The target is a NUDIX domain-containing protein from Actinomycetes, and the sequence here may cover just one domain of it. Its binding site combines a helical stretch, rich in hydrophobic side chains and arginines, with neighbouring strands and loops that carry several glutamates.

Target sequence: MSRGGQCAGVRAVRETARAPLVVEVDPARASVSAVSGLEDRFFAAVAARDLVRPSVRALVVHDGSVLVQRPADSAPGGGYAFIGGEYESGDSFESRLRKEIEEETTARLVSWRYLFVVENRFVHAGHRVHALEHYVLATLDTTDVKSREGHIVQEWLPLDALGSADLRPFAVRDVLANGHLEQVRHLVVDGLSETPDIGG

The starting design is a helical minibinder of 80 residues: MDEELYEYYFKRFLKSLKKEGIKLTKSDKEAAAIFFEEVIDEMLEESDDLDEEEQEEILDELFKEMAKIIKNYKFILRLN

The two are predicted to dock like this:
């Protein structure tokens, strides 16, 4: 019954389904929705940590293009980020850069030098996010970069096409596109929008 | 709930995150654990009168929704 059509006046469901059961009354939907506020709960758990989030990311430039990455399930041209990751206890900039590059790609880090820091501060869904992003100029042992992870794809974007590229954060994209890497030491990005695409 | 049962479901939750390509720092893992702990107890109570197969299906759907939320959070932060 909960396994399919029970009464003629009650939805006598052709319970194909498909075995006893998957019931026609949408219990899976109802049960998941009975746990309300999932997004708010996760963001509250994050906000309770009240952390400044340091990261280090690499600008890798070769032959008029910059190396970027996107989720493999996104279309080319959608949402790019620079390679790198969050700095954790025990890291140096070099060790974190090497870990992110060599675990995620077939390339190896050859050399790097520090460029600038970005303060990236915003509020999303009522919760404050504070990022401290360090950018370096890096060289790799190959330009034939392939992903080691099925969820990430690396691509080379021409510098002269960056002005219209969805490469985040836009402040860093624009510094790179305008050739101002040596002139910048510190950027502040403040946003108050609630969109998922904010900032970076 | 029993610690062994908690760890079983928590490992399944973490595997769901890994299947989506989600990498978490130590701090984000702690936030995810708090999130999981609050939600799993409630879902188990809401589904305690279902048979085992139905409950497992609902938990898989729950973990998928939670992973989607965490994935969106990572995009918001622009981490990785």
């Amino acid at each position: 019954m909960s396994r399919g059509g029970q009464c003629a006046g009650v939805r006598a469901v052709r319970e194909t389904a498909r075995a006893p059961l998957v019931v026609e009354v949408d219990p899976a939907r109802a049960s998941v929705s009975a746990v309300s506020g999932l997004e708010d709960r996760f963001f509250a758990a994050v906000a309770a940590r009240d952390l400044v989030r340091p990261s280090v990311r690499a600008l890798v430039v070769h032959d008029g293009s910059v190396l970027v990455q996107r989720p493999a399930d996104s279309a080319p041209g959608g949402g790019y980020a620079f390679i790198g990751g969050e700095y954790e206890s025990g890291d140096s900039f070099e060790s974190r850069l090497r870990k992110e590059i060599e675990e995620e790609t077939t390339a190896r880090l050859v050399s790097w030098r520090y460029l600038f820091v970005v303060e990236n501060r915003f509020v999303h869904a009522g919760h404050r996010v504070h990022a401290l992003e360090h950018y370096v100029l890096a060289t790799l042992d190959t330009t034939d970069v392939k992903s080691r992870e099925g969820h990430i794809v690396q691509e080379w974007l021409p510098l002269d096409a960056l002005g219209s590229a969805d490469l985040r954060p836009f402040a860093v994209r624009d510094v790179l596109a305008n050739g101002h890497l040596e002139q910048v030491r510190h950027l502040v990005v403040d946003g108050l929008s609630e969109t998922p695409d904010i900032g970076g | 709930m029993d610690e062994e049962l908690y760890e079983y479901y928590f490992k399944r939750f973490l595997k769901s995150l890994k299947k989506e390509g989600i990498k978490l720092t130590k701090s984000d893992k702690e936030a995810a654990a708090i999130f999981f702990e609050e939600v799993i107890d409630e879902m188990l109570e809401e589904s305690d009168d279902l048979d085992e197969e139905e409950q497992e299906e609902i938990l898989d759907e729950l973990f998928k929704e939670m992973a989607k939320i965490i994935k969106n959070y990572k995009f918001i932060l622009r981490l990785n």

Every structure and binding effect described here is predicted by computation, not measured. Each variant is built from and compared with the reference, the best design so far.

## Positions 73 and 79

What does Y73->F/L79->M do?

Result: The predicted effect is positive, and this variant becomes the reference. In the binder's third helix, F73 gives up tyrosine's hydrogen bond to target R53 but rests against it, along with F42, F43 and V46, a largely nonpolar setting suited to phenylalanine. In the tail, where L79 has no steady partner, M79 meets target G79 and makes a backbone hydrogen bond to R168. The pose shifts, and either swap could be responsible.

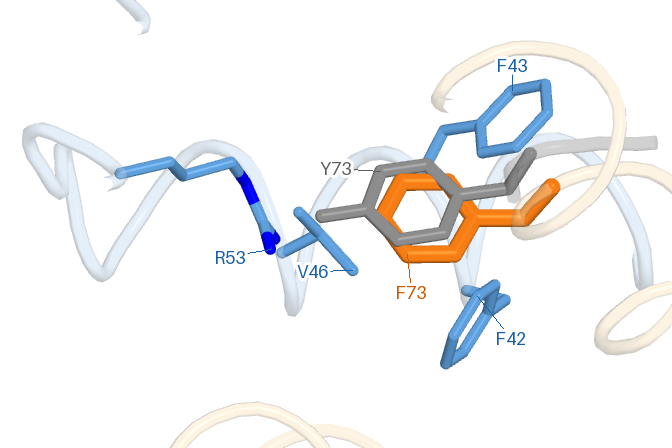
Y73->F, with the old side chain gray, the new one orange, and target F42, F43, V46 and R53 blue. In every panel, a dashed line is a polar contact in that particular model; a bond that most other predictions lack is treated as absent in the text.

## Positions 35 and 50

How does F35->W/L50->F fare?

Result: The modelled interaction gets stronger, and both swaps carry forward. In the second helix, W35 keeps phenylalanine's contacts with target L38, R41 and F42, while its ring NH donates a hydrogen bond to the L38 backbone. Loop position 50 only grazes the target before and after, so W35 seems the likelier contributor, though it is not tested alone and the binder repositions.

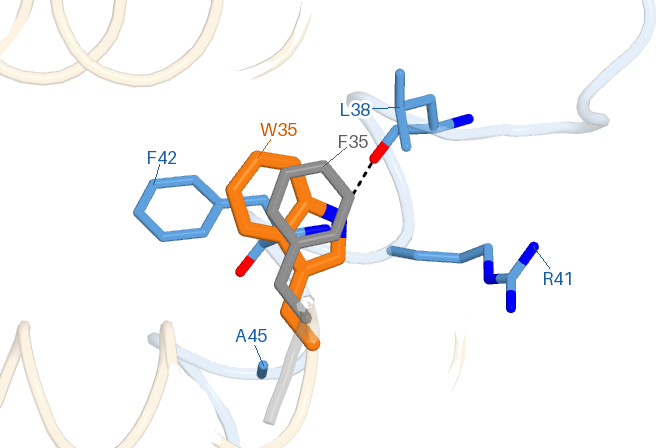
F35->W beside target L38, R41, F42 and A45.

## Positions 69 and 72

What about I69->V/N72->K, in the third helix?

Result: Predicted binding is about the same, so the reference stays. The smaller valine still reaches target L38, E39 and F42, and lysine replaces asparagine's hydrogen bond to E39 with a salt bridge.

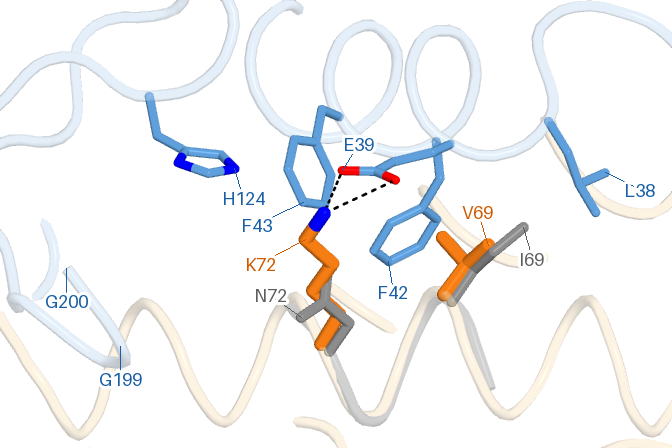
I69->V/N72->K near target L38, E39 and F42.

## Position 69

Does I69->L make a difference?

Result: This is a poorer predicted binder and is dropped. Leucine keeps target L38 and E39 but misses F42, and binder N72 loses its hydrogen bond to E39. Isoleucine and valine both branch next to the backbone, which may be the shape this spot needs.

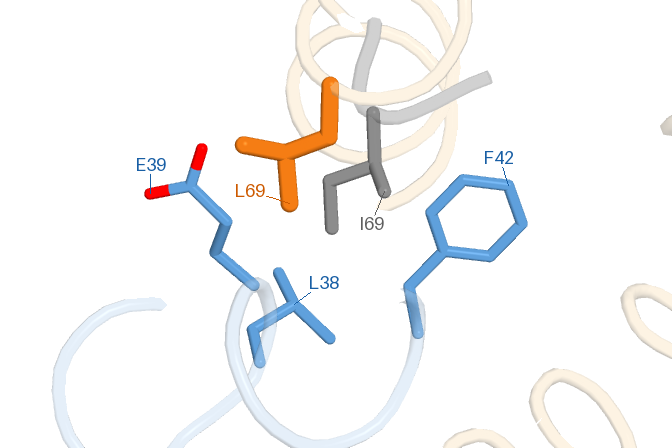
I69->L with target L38, E39 and F42.

## Positions 42 and 76

What follows from E42->F/I76->M?

Result: The predicted effect is neutral, and neither swap is kept. Binder position 42 trades a salt bridge with target R41 for nonpolar contact with V35. Position 76 stays against target H124 while exchanging F43 for F122. Gains and losses may cancel.

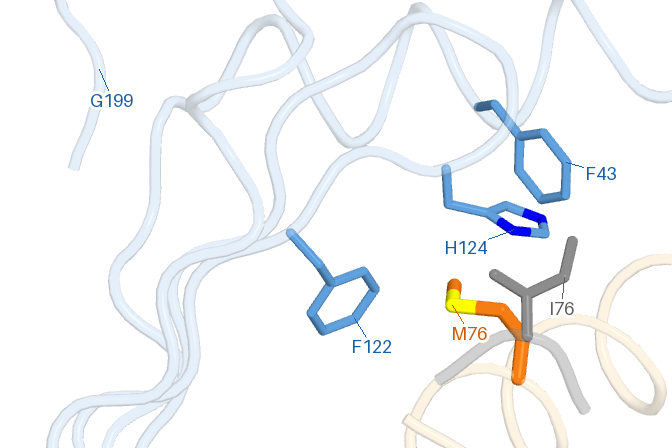
I76->M among target F43, F122 and H124.

## Positions 38 and 39

How does the interface respond to E38->S/V39->R?

Result: The modelled interaction holds level, leaving the reference in place. Binder S38 hydrogen-bonds to target R41 where glutamate forms a salt bridge, and binder R39 leans on target L38 as valine does. Both partners are retained despite a shifted pose.

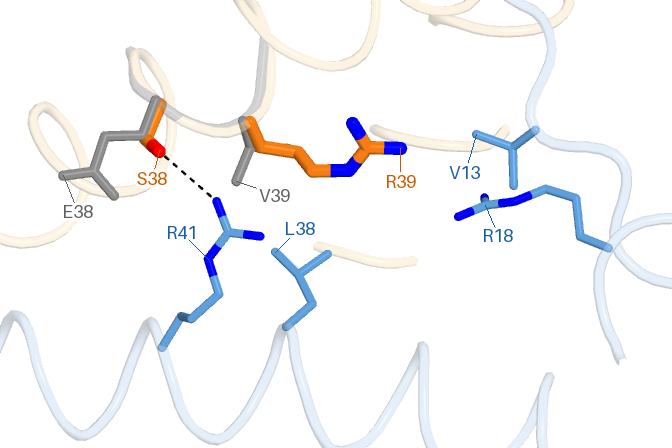
E38->S/V39->R near target L38 and R41, with the old binder laid onto the new pose.

## Positions 57 and 76

What happens with E57->A/I76->Y?

Result: The variant is expected to be a weaker binder and is set aside. Position 57 only brushes target A28 either way. Y76 keeps target H124 but loses F43 without picking up F122 as methionine does. The rigid ring may fit poorly, though the swaps are not separated.

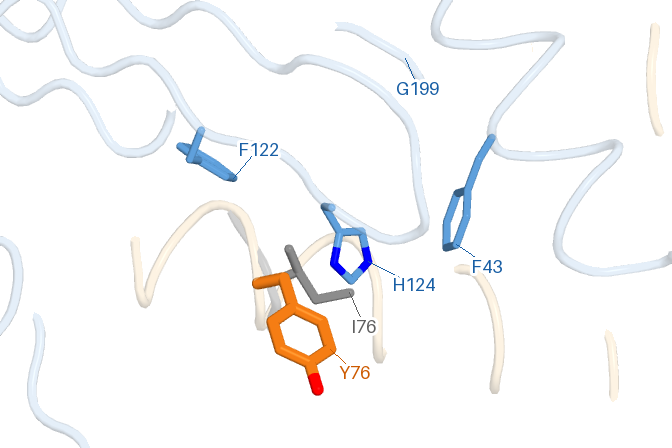
I76->Y alongside target F43, F122 and H124.

## Positions 30 and 78

Where does E30->K/R78->K lead?

Result: Predicted binding hardly moves, and the reference stands. K30 turns a salt bridge with target R49 into a close pairing of positive charges. K78 forms a salt bridge with target E104 in place of arginine's contacts with P71 and A81, perhaps offsetting that repulsion.

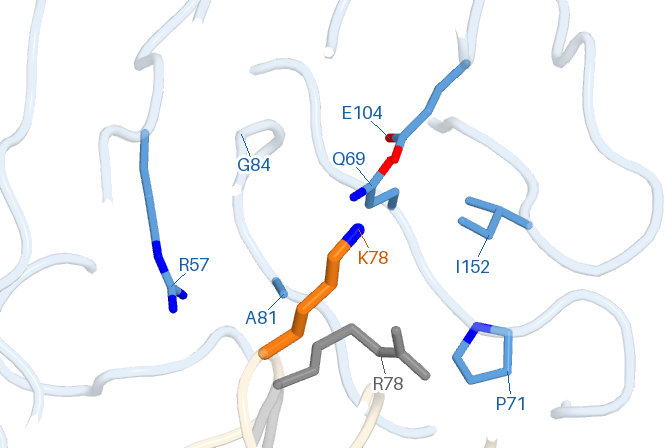
R78->K with target P71, A81 and E104.

## Position 70

What is the effect of I70->E?

Result: The predicted effect is negative, so isoleucine stays. Both side chains touch target F42, but a carboxylate probably pays to shed water beside that nonpolar ring. Elsewhere, binder E38 loses its salt bridge to target R41.

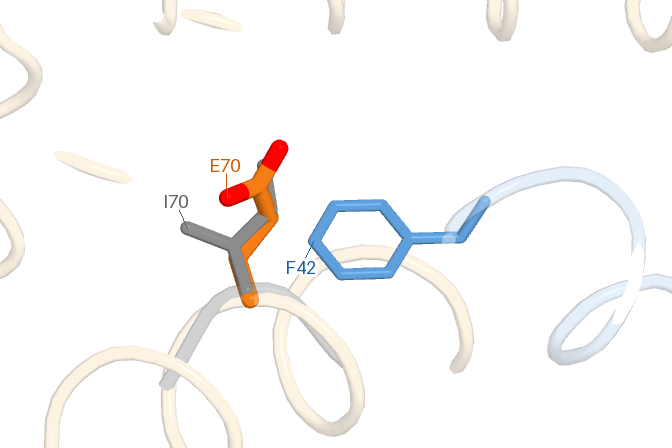
I70->E next to target F42.

## Position 75

How does F75->W compare?

Result: This variant is more likely to bind, by the model, and becomes the reference. F75, late in the third helix, has no lasting target contact, whereas tryptophan lies against target Q69, R70, P71 and I152. The larger ring apparently spans the gap to these strands. Binder L77 and R78 also gain backbone hydrogen bonds to target R57, although M79 loses its bond to target R168.

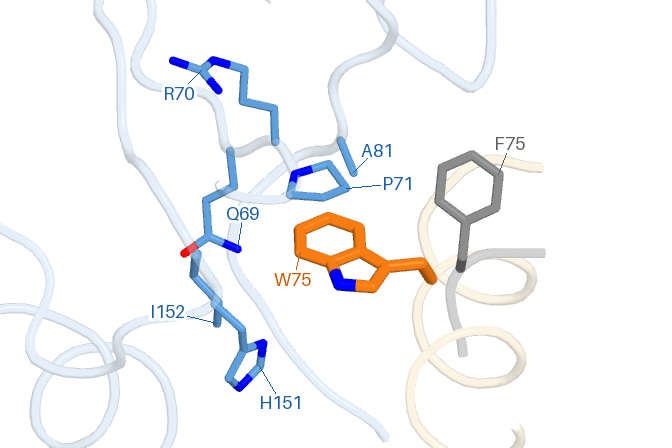
F75->W among target Q69, R70, P71 and I152.

## Position 27

Does S27->Q matter?

Result: The modelled interaction is essentially unchanged, and serine remains. Near the start of the second helix, glutamine preserves the hydrogen bonds to target R49 and adds contact with L51, to no evident benefit.

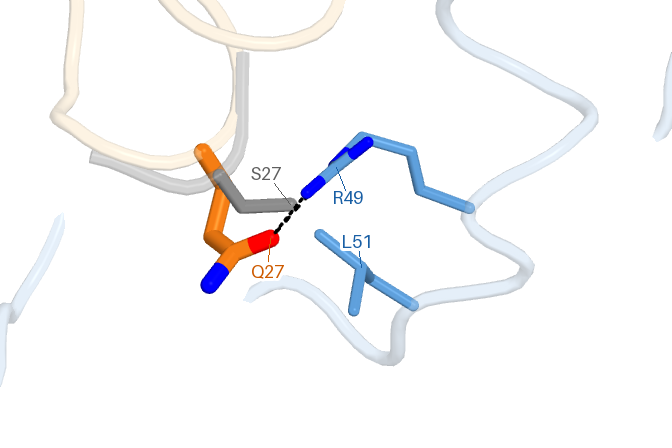
S27->Q beside target R49 and L51.

## Positions 35 and 58

What comes of W35->M/I58->K?

Result: The modelled interaction gets much weaker, and both swaps are discarded. M35 still touches target L38 and F42 but loses R41 and the hydrogen bond to the L38 backbone. In the third helix, K58 gives up isoleucine's packing against target A28 and S31. The pose shifts, plausibly because two supports loosen together.

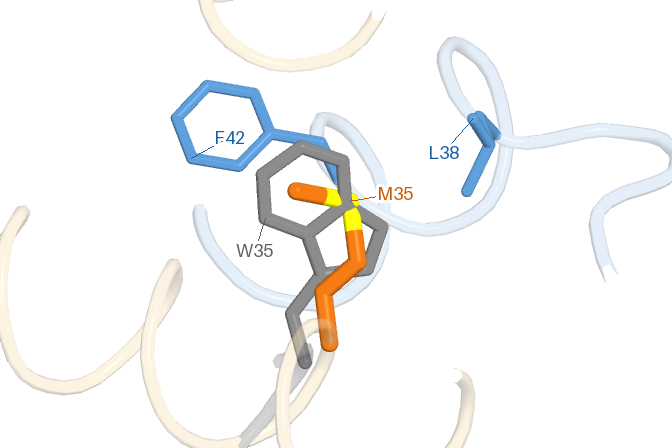
W35->M near target L38 and F42, with the old binder laid onto the new pose.

## Positions 46 and 65

What does E46->R/E65->D bring?

Result: The variant is about as likely to bind, by the model, and is not adopted. R46 hydrogen-bonds to the backbone of target A34, which glutamate only skims. D65 keeps target V32, leaves L38 and pairs with R29. Lost contacts at binder E38 and E61 may balance these gains.

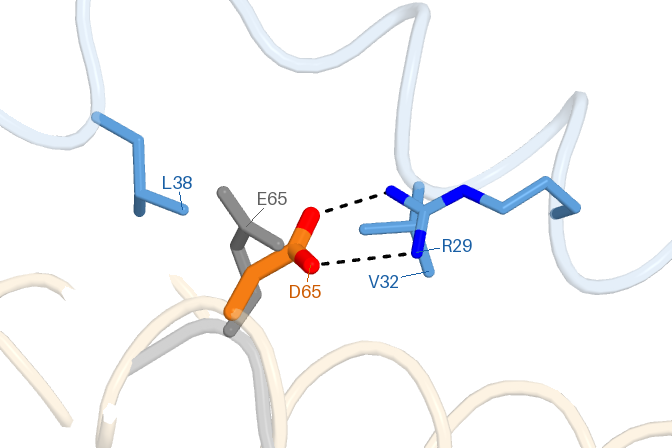
E65->D with target R29, V32 and L38.

## Positions 35 and 73

How does W35->Y/F73->W turn out?

Result: It is a far poorer predicted binder, so the reference holds. Y35 retains tryptophan's partners and hydrogen bond. W73 keeps target F42, F43 and V46 but exchanges R53 for H124 and V129. Its bulk may drive the accompanying pose shift, but the contacts do not clearly explain so large a drop or single out either swap.

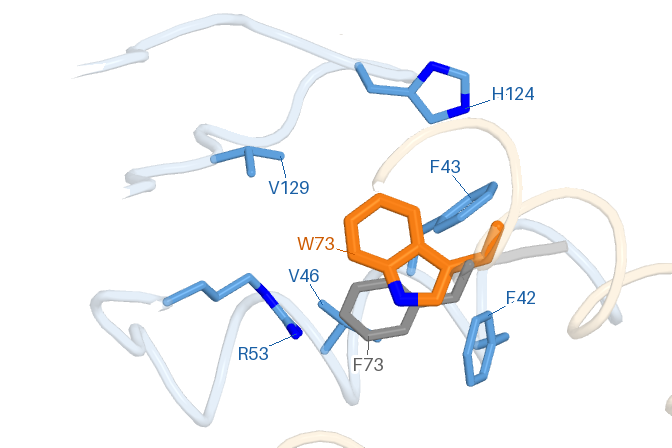
F73->W amid target F42, F43, V46, R53, H124 and V129.

## Position 39

What changes with V39->A?

Result: The predicted effect is negligible, and valine is retained. Alanine scarcely reaches target V35, L38 and R41, whereas valine sits against L38. With arginine also tolerated, this position seems to contribute little.

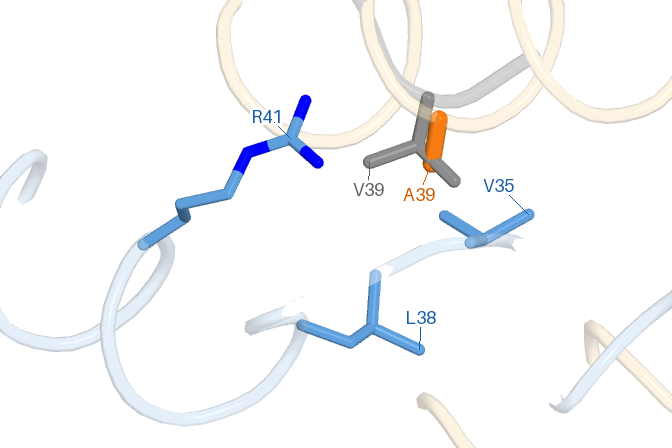
V39->A near target V35, L38 and R41.

## Position 23

What does K23->Y do in the loop before the second helix?

Result: Expected binding stays much the same, as does the reference. Lysine's salt bridges to target E103 and E149 give way to packing and a hydrogen bond with E88, apparently an even trade.

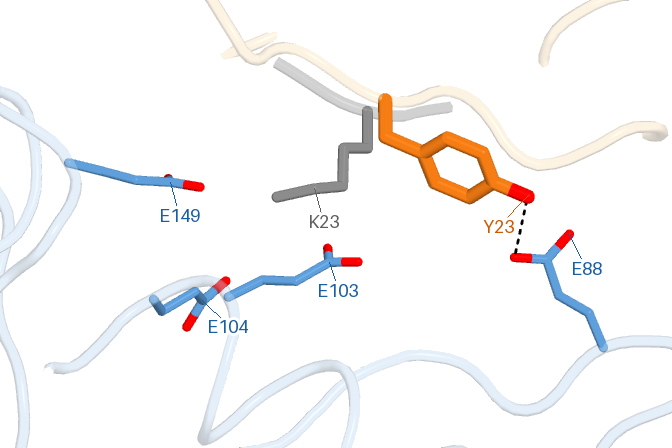
K23->Y with target E88, E103, E104 and E149.

## What this target wants

The best design carries F35->W/L50->F/Y73->F/F75->W/L79->M. It is expected to be a far stronger binder than the start, and its interface is predicted with confidence.

Final sequence: MDEELYEYYFKRFLKSLKKEGIKLTKSDKEAAAIWFEEVIDEMLEESDDFDEEEQEEILDELFKEMAKIIKNFKWILRMN

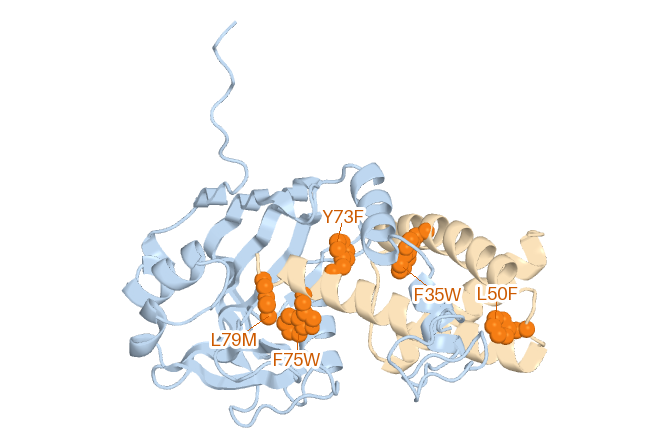
The whole final complex, with the target pale blue, the binder pale orange and side chains that differ from the start as orange spheres.

The predictions favor tryptophan at binder position 75, reaching the target strands around P71; this is the only gain traced to a single swap. Against the target's helical patch around F42, they favor a β-branched side chain at binder position 69 and a nonpolar one at 70. Paired swaps also point, less directly, to tryptophan at 35, phenylalanine at 73, isoleucine at 58 and methionine at 79.

Binder positions 23, 27 and 39 look tolerant, and rearranging salt bridges brings no clear predicted gain. The models argue against leucine at 69 and glutamate at 70. They also suggest caution with methionine or tyrosine at 35, lysine at 58, tryptophan at 73 and tyrosine at 76, each seen only alongside another swap.